# Substitutions in a minibinder against an Hpt domain-containing protein

A histidine, flanked by an arginine and a glutamate, marks one side of the binding site on this target, an Hpt domain-containing protein from Alteromonas. All structures and binding effects described here come from computation, and none has been measured.

Target sequence: MERAMRTENEFRNLSNHQPIWDKQEALRRLGNNASLLHTIAGMFIAQMEDKLAELNSALEKGDHEATRFVSHSIKGNAGDVGAVAVHKMAAELEKLAKAQNLDDINAVMPLFTATVSATLAAMGEE

Starting binder sequence: MSKYSEEEFQEILSILLENIDKYEKKDPKKYKLYVILFLLFIRVFYDGDEEDEREYEELMKELKKQ

Predicted complex (target, then binder):
Amino acid sequence: MERAMRTENEFRNLSNHQPIWDKQEALRRLGNNASLLHTIAGMFIAQMEDKLAELNSALEKGDHEATRFVSHSIKGNAGDVGAVAVHKMAAELEKLAKAQNLDDINAVMPLFTATVSATLAAMGEE
Amino acid sequence: MSKYSEEEFQEILSILLENIDKYEKKDPKKYKLYVILFLLFIRVFYDGDEEDEREYEELMKELKKQ
């Protein structure tokens, strides 16, 4: 309980204090290639529903390594496009999965999912 | 911390971008692979871990088969 509350507070802080989509940082990492950012943002939007389904399936099975693997993938993909909040949250999910602490992950999944949804909406308006 | 110098990073990045441009309208599979490779390389340079490096190397091997 205490550890789960700490994770929930951390995710709430990330949601409140990190940009949902830092387009400028993503552009800088890509050498200011706006066309390429558009392409990889589209790839990110197209795959995230399936990635969330994979994550939820792994959690339901109690599969620590599958949870870690999908979390690592989301972390990487979010970092590529400048989805900073999702990136940082996914990094924490990966860390928790490595520690076999799926209870803390389950506790924050609603906030993580909401953050992903907000991120995809922001990227879709551009 | 990256094992690549800034100069090495820019050189490899330039090569990957050339291949992205080359295949964009010519070979959708190679285009997608070079985009993924480019993203992995950027990760390895800035904040990637050993797993990201292995993914980069595996993709390089896949491209050599083509």
């Amino acid at each position: 309980m205490e550890r789960a509350m700490r994770t929930e507070n951390e995710f709430r802080n990330l949601s409140n204090h990190q940009p949902i989509w830092d387009k400028q940082e993503a552009l800088r990492r890509l050498g200011n290639n706006a066309s390429l950012l558009h392409t990889i943002a589209g790839m990110f939007i197209a795959q995230m529903e399936d990635k969330l389904a994979e994550l939820n399936s792994a959690l339901e099975k109690g599969d620590h390594e599958a949870t870690r693997f999908v979390s690592h993938s989301i972390k990487g993909n979010a970092g590529d496009v400048g989805a900073v909040a999702v990136h940082k949250m996914a990094a924490e999910l990966e860390k928790l999965a490595k520690a076999q602490n799926l209870d803390d992950i389950n506790a924050v999944m609603p906030l993580f999912t909401a953050t992903v949804s907000a991120t995809l909406a922001a990227m879709g308006e551009e | 911390m990256s094992k690549y110098s800034e100069e090495e990073f820019q050189e490899i990045l330039s090569i990957l971008l050339e291949n992205i441009d080359k295949y964009e309208k010519k070979d959708p599979k190679k285009y997608k692979l070079y985009v993924i490779l480019f993203l992995l390389f950027i990760r390895v340079f800035y904040d990637g871990d050993e797993e990201d490096e292995r993914e980069y190397e595996e993709l390089m091997k896949e491209l050599k088969k083509q």

The 66-residue binder lays its second helix against target Leu30, Leu36 and Ile40, with binder Arg43 reaching target Asp80. Its third helix meets the histidine, target His72. Each mutant carries substitutions in the binder and is compared with the baseline, the best design so far.

## Leucine 16 to alanine, glutamate 24 to lysine

Q: What follows from trimming one side chain and reversing a charge in the first helix?

A: Predicted binding is essentially unchanged, so the baseline stays. Position 16 makes no lasting contact either way, and Lys24 only grazes target Ser35. Binder Tyr46 gains contacts with target Arg28, without evident benefit.

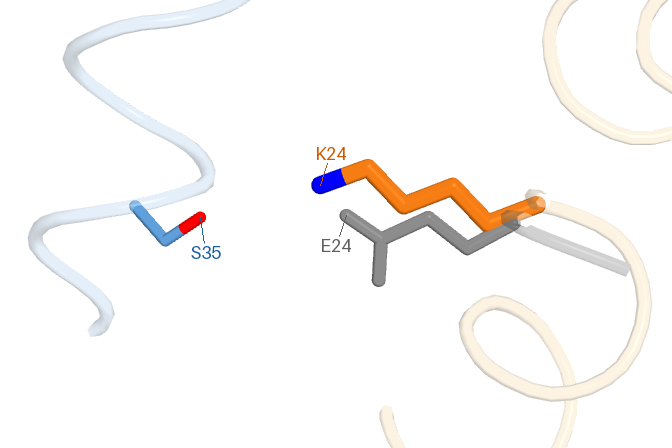
Glutamate 24 to lysine beside target Ser35, with the old side chain gray, the new one orange and target residues blue. The close-ups each come from a single predicted structure, whose polar contacts are dashed; the description keeps to bonds found in a majority of the models.

## Leucine 39 to histidine, isoleucine 42 to glutamine

Q: What happens when two hydrophobic residues of the second helix become polar?

A: The modelled interface deteriorates sharply, and the mutant cannot be placed reliably. In the baseline, Leu39 rests against target Ile40 and Asp80, and Ile42 against target Arg29 and Leu30. Lost hydrophobic packing is a likely cause, though either substitution could be responsible.

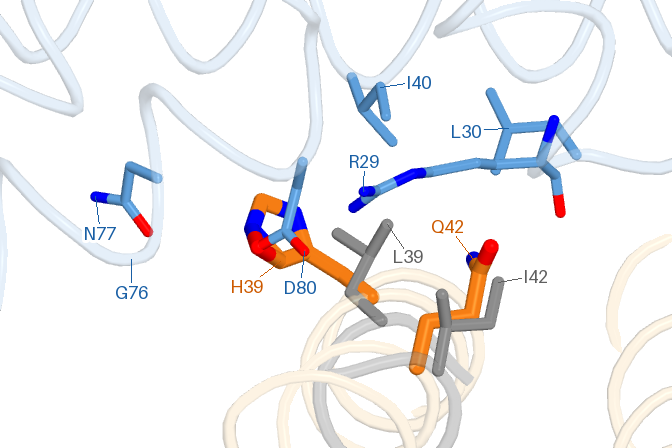
Leucine 39 to histidine and isoleucine 42 to glutamine, with target Arg29, Leu30, Ile40 and Asp80.

## Glutamate 24 to lysine, valine 35 to isoleucine

Q: How does Lys24 fare alongside a larger side chain at 35, in the second helix?

A: Predicted binding is stronger, and both substitutions enter the baseline. Val35 lies against target Leu36, whereas Ile35, one carbon larger, reaches target Ile40 and Met43. Lys24 has no stable contact here and brings no gain in its earlier pairing, so isoleucine is the likelier contributor.

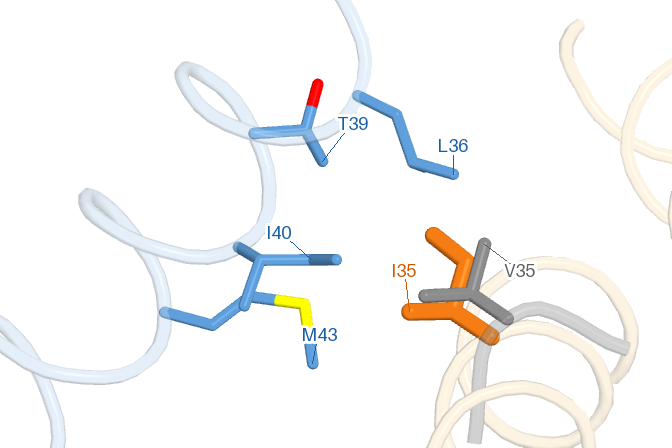
Valine 35 to isoleucine among target Leu36, Thr39, Ile40 and Met43.

## Leucine 13 to serine, tyrosine 46 to leucine

Q: What comes of serine in the first helix and leucine in the second?

A: The modelled interface improves, and both are carried forward. Tyr46 only brushes target Arg29 in the baseline, while Leu46 packs against it, plausibly suiting arginine's hydrocarbon stem. Position 13 stays off the target. The gain comes although binder Asp47 loses its salt bridge to target Arg29 and binder Phe38 leaves target Leu30.

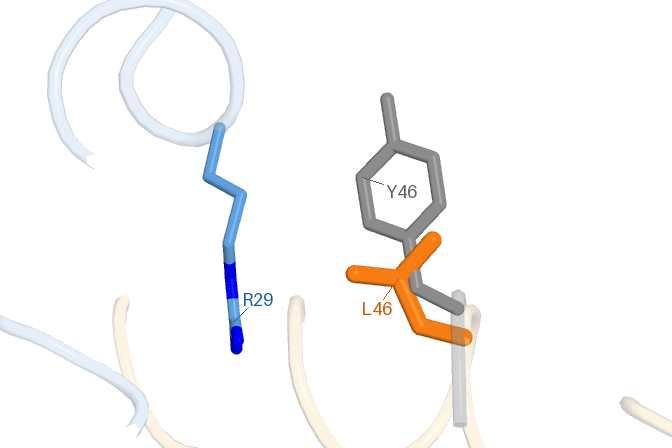
Tyrosine 46 to leucine beside target Arg29.

## Arginine 43 to leucine, leucine 46 to aspartate

Q: What if the second helix loses a positive charge and gains a negative one?

A: Predicted binding is far weaker. Arg43 lies over target Gly76, hydrogen bonds to target Asn77 and forms a salt bridge with target Asp80; Leu43 hardly reaches this patch. Asp46 trades packing for a salt bridge with target Arg29, which apparently cannot compensate.

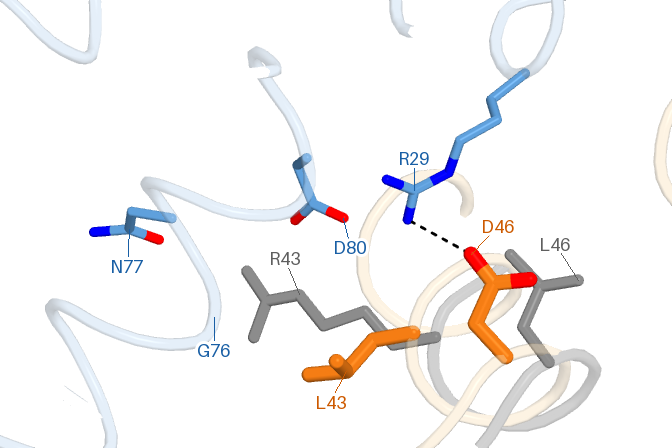
Arginine 43 to leucine and leucine 46 to aspartate, with target Arg29, Gly76, Asn77 and Asp80.

## Lysine 24 to tyrosine, isoleucine 42 to tryptophan

Q: How do aromatic rings fare at these positions in the first and second helices?

A: The modelled interface deteriorates greatly. Position 24 skims target Ser35 either way. Trp42 replaces light contact with packing against target Arg29 and a hydrogen bond to its backbone. However, binder Leu46 loses that arginine and binder Phe38 leaves target Leu36, suggesting that the bulky ring displaces its neighbours.

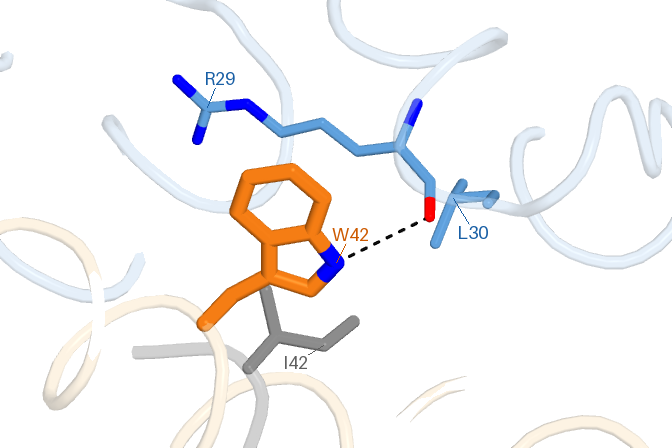
Isoleucine 42 to tryptophan near target Arg29 and Leu30.

## Leucine 17 to lysine, glutamate 51 to tyrosine

Q: What do lysine in the first helix and tyrosine in the third bring?

A: Much weaker predicted binding. Glu51 forms a salt bridge with target Arg68 and leans on target His72; Tyr51 contacts both, with a hydrogen bond replacing the charge pair. Lys17 loses leucine's faint contact with target Asn33 and Leu36, and binder Arg43 loses its bond to target Asn77. Either substitution could account for the drop.

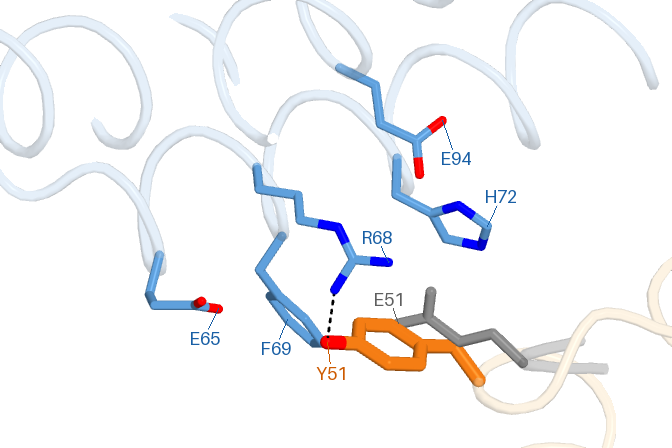
Glutamate 51 to tyrosine among target Arg68, Phe69, His72 and Glu94.

## Aspartate 27 to serine, glutamate 51 to isoleucine

Q: What is the effect of removing acids from a loop and the third helix?

A: Predicted binding weakens. Loop position 27 has no lasting contact before or after. Ile51 removes a like-charge approach to target Glu94 but gives up target Arg68 and His72, and binder Asp52 loses its hydrogen bond to that histidine. These losses probably outweigh contacts gained elsewhere.

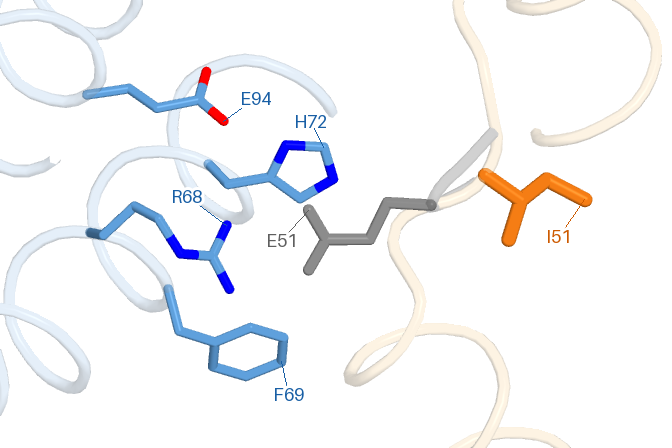
Glutamate 51 to isoleucine with target Arg68, Phe69, His72 and Glu94.

## Tyrosine 31 to leucine, arginine 43 to phenylalanine

Q: What if the second helix loses a ring at 31 and gains one at 43?

A: The modelled interface deteriorates severely. Phe43 packs against target His72, Lys75 and Gly76 but cannot reproduce arginine's polar bonds. Leu31 loses tyrosine's contact with target Thr39, and binder Glu51 slips off target His72. Added packing seems a poor exchange for these interactions.

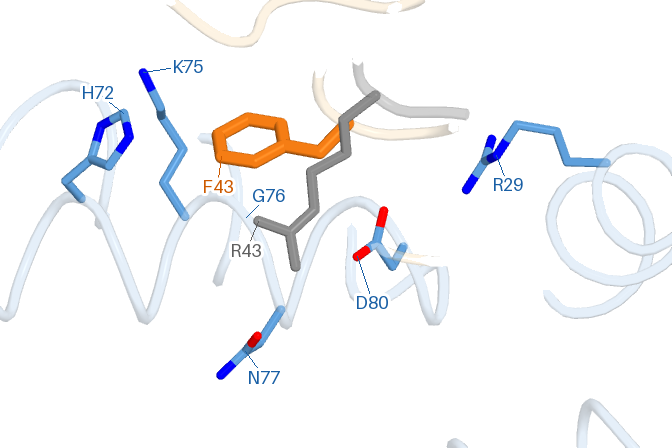
Arginine 43 to phenylalanine with target His72, Lys75, Gly76, Asn77 and Asp80.

## Phenylalanine 38 to tyrosine, valine 44 to glycine

Q: What results from adding a hydroxyl and removing a side chain in the second helix?

A: Predicted binding strengthens, making this mutant the baseline. Tyr38 covers target Leu36 as phenylalanine does, and position 44 remains off the target, so local contacts do not explain the gain. It may arise elsewhere: binder Asp47 regains its salt bridge to target Arg29, while target His72 gains a hydrogen bond from binder Asp49 and packing from binder Asp52.

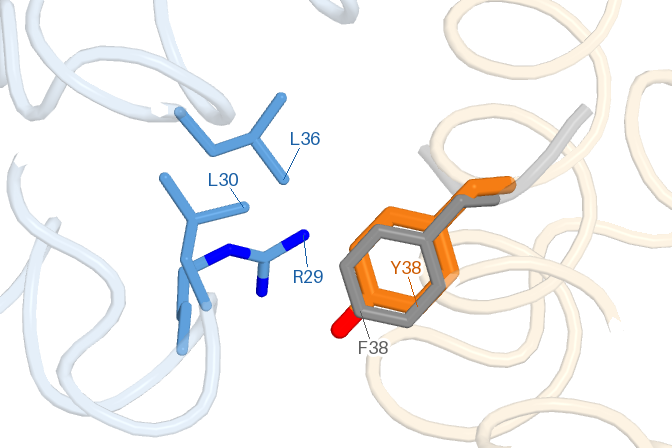
Phenylalanine 38 to tyrosine near target Arg29, Leu30 and Leu36.

## Aspartate 47 to glutamate, glutamate 51 to leucine

Q: How does a longer acid in the second helix combine with leucine in the third?

A: The pair makes predicted binding far weaker. Glu47 preserves the salt bridge to target Arg29, but Leu51 lets go of target Arg68 and His72. Binder Asp49 and Asp52 also lose their hydrogen bonds to the histidine, pointing to position 51 as the likelier cause.

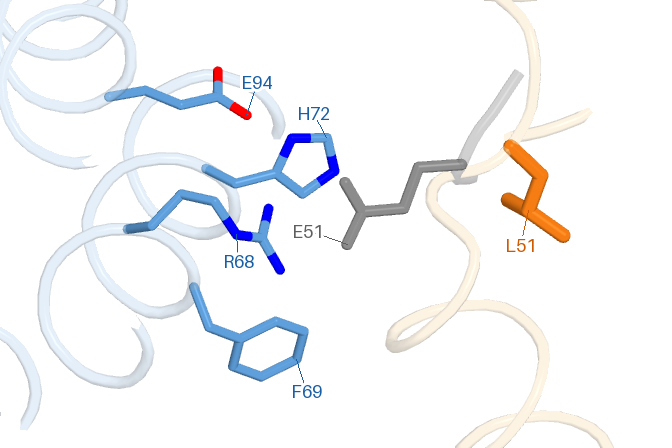
Glutamate 51 to leucine with target Arg68, Phe69, His72 and Glu94.

## Tyrosine 31 to phenylalanine, isoleucine 42 to lysine

Q: What happens when the second helix sheds a hydroxyl and gains a positive charge?

A: The modelled interface holds level, and neither substitution is kept. Phe31 packs against target Thr39 in place of tyrosine's hydrogen bond. Lys42 bonds to the backbone of target Arg29, which Ile42 only brushes, while binder Leu46 loses its packing there. Gains and losses may cancel.

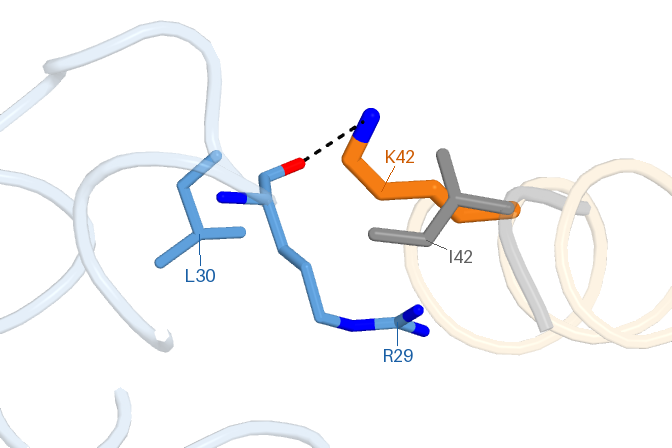
Isoleucine 42 to lysine beside target Arg29 and Leu30.

## Leucine 16 to alanine, glutamate 18 to lysine

Q: What do these two substitutions in the first helix do?

A: Predicted binding stays about the same, and the baseline stands. Neither position has a persistent target contact before or after, which fits the lack of effect.

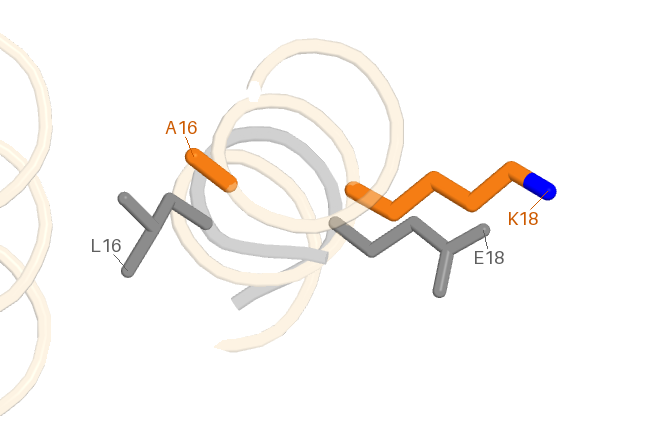
Leucine 16 to alanine and glutamate 18 to lysine, with no target residue near enough to draw.

## Tyrosine 31 to tryptophan, aspartate 52 to lysine

Q: What follows a larger ring in the second helix and a charge reversal in the third?

A: The modelled interface deteriorates steeply. Trp31 swaps a hydrogen bond to target Thr39 for packing. Asp52 bonds to and packs against target His72, whereas Lys52 scarcely reaches it. Binder Asp49 and Glu51 also lose the histidine, and the bridge to target Arg68 breaks, suggesting that lysine disrupts the whole acidic cluster.

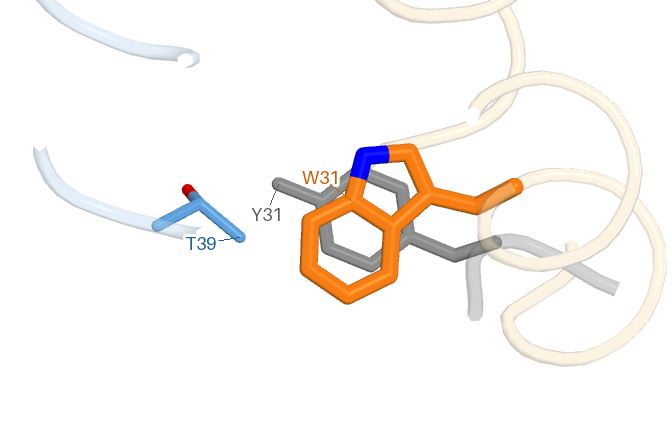
Tyrosine 31 to tryptophan beside target Thr39.

## Leucine 17 to glutamine, glutamate 51 to glutamine

Q: How does the binder respond to neutral amides in its first and third helices?

A: Predicted binding is little changed, so the baseline remains. Gln51 hydrogen bonds to target Arg68 and still rests on target His72, suggesting that a similar polar shape can stand in for the charge. Gln17 may also offset a loss, replacing faint contacts with hydrogen bonds to target Asn33 and the backbone of target Leu30.

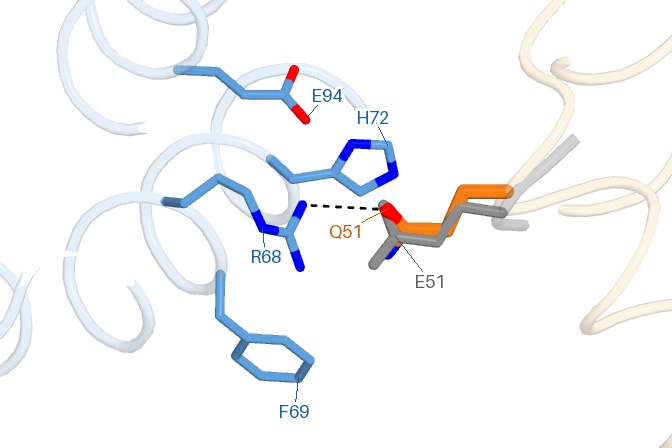
Glutamate 51 to glutamine among target Arg68, Phe69, His72 and Glu94.

## Tyrosine 38 to threonine, arginine 43 to leucine

Q: What comes of shortening these two side chains in the second helix?

A: Predicted binding is much weaker, and no dependable bound arrangement emerges. The mutant lacks both the ring that covers target Leu36 and the charged group that bonds to target Asn77 and Asp80, so it probably loses two anchors at once.

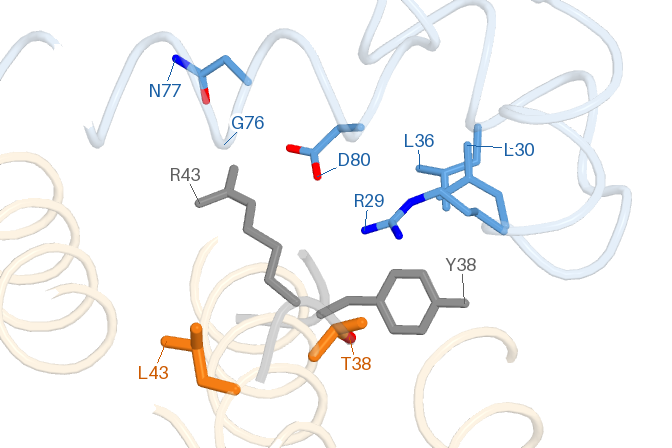
Tyrosine 38 to threonine and arginine 43 to leucine, overlaid on the baseline's pose, with target Leu36, Gly76, Asn77 and Asp80.

## Leucine 46 to glutamate, glutamate 51 to isoleucine

Q: What if the second helix gains an acid while the third loses one?

A: A large deterioration of the modelled interface follows. Glu46 keeps the packing against target Arg29 and adds a salt bridge to target Arg28, but Ile51 again abandons target Arg68 and His72. Hydrogen bonds from binder Arg43 to target Asn77 and binder Asp49 to target His72 also vanish, and together these losses likely outweigh the new bridge.

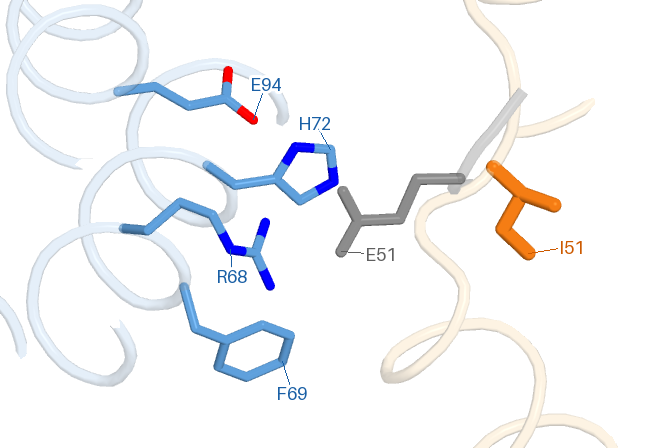
Glutamate 51 to isoleucine near target Arg68, Phe69, His72 and Glu94.

## The resulting design

The best design is the mutant that introduces Tyr38 and Gly44, and it also carries Ser13, Lys24, Ile35 and Leu46. Its predicted binding is far stronger than the starting binder's, and its interface is modelled with confidence.

Final binder sequence: MSKYSEEEFQEISSILLENIDKYKKKDPKKYKLYIILYLLFIRGFLDGDEEDEREYEELMKELKKQ

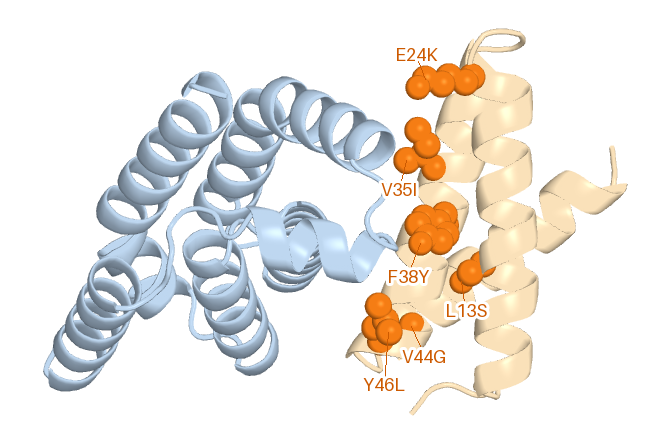
The whole final complex, with the target pale blue, the binder pale orange and side chains that differ from the start as orange spheres.

## What this target wants from a binder

Because the substitutions come in pairs, preferences at single positions are inferences. The predictions favor hydrophobic packing along the second helix: Ile35 and Tyr38 against target Leu36, Leu39 against target Ile40, and Leu46 against target Arg29, which also pairs with binder Asp47.

They also favor two polar anchors. Binder Arg43 engages target Asn77 and Asp80, and every mutant lacking it has far weaker predicted binding. Binder Asp49, Glu51 and Asp52 gather around target His72, with position 51 also reaching target Arg68; glutamine is tolerated there, at least alongside binder Gln17. Binder Lys24 and Tyr31 add hydrogen bonds to target Ser35 and Thr39, though the latter bond appears dispensable.

The predictions disfavor hydrophobic or aromatic replacements at binder positions 43 and 51, lysine at 52, tryptophan at 42, and making 39 and 42 polar together.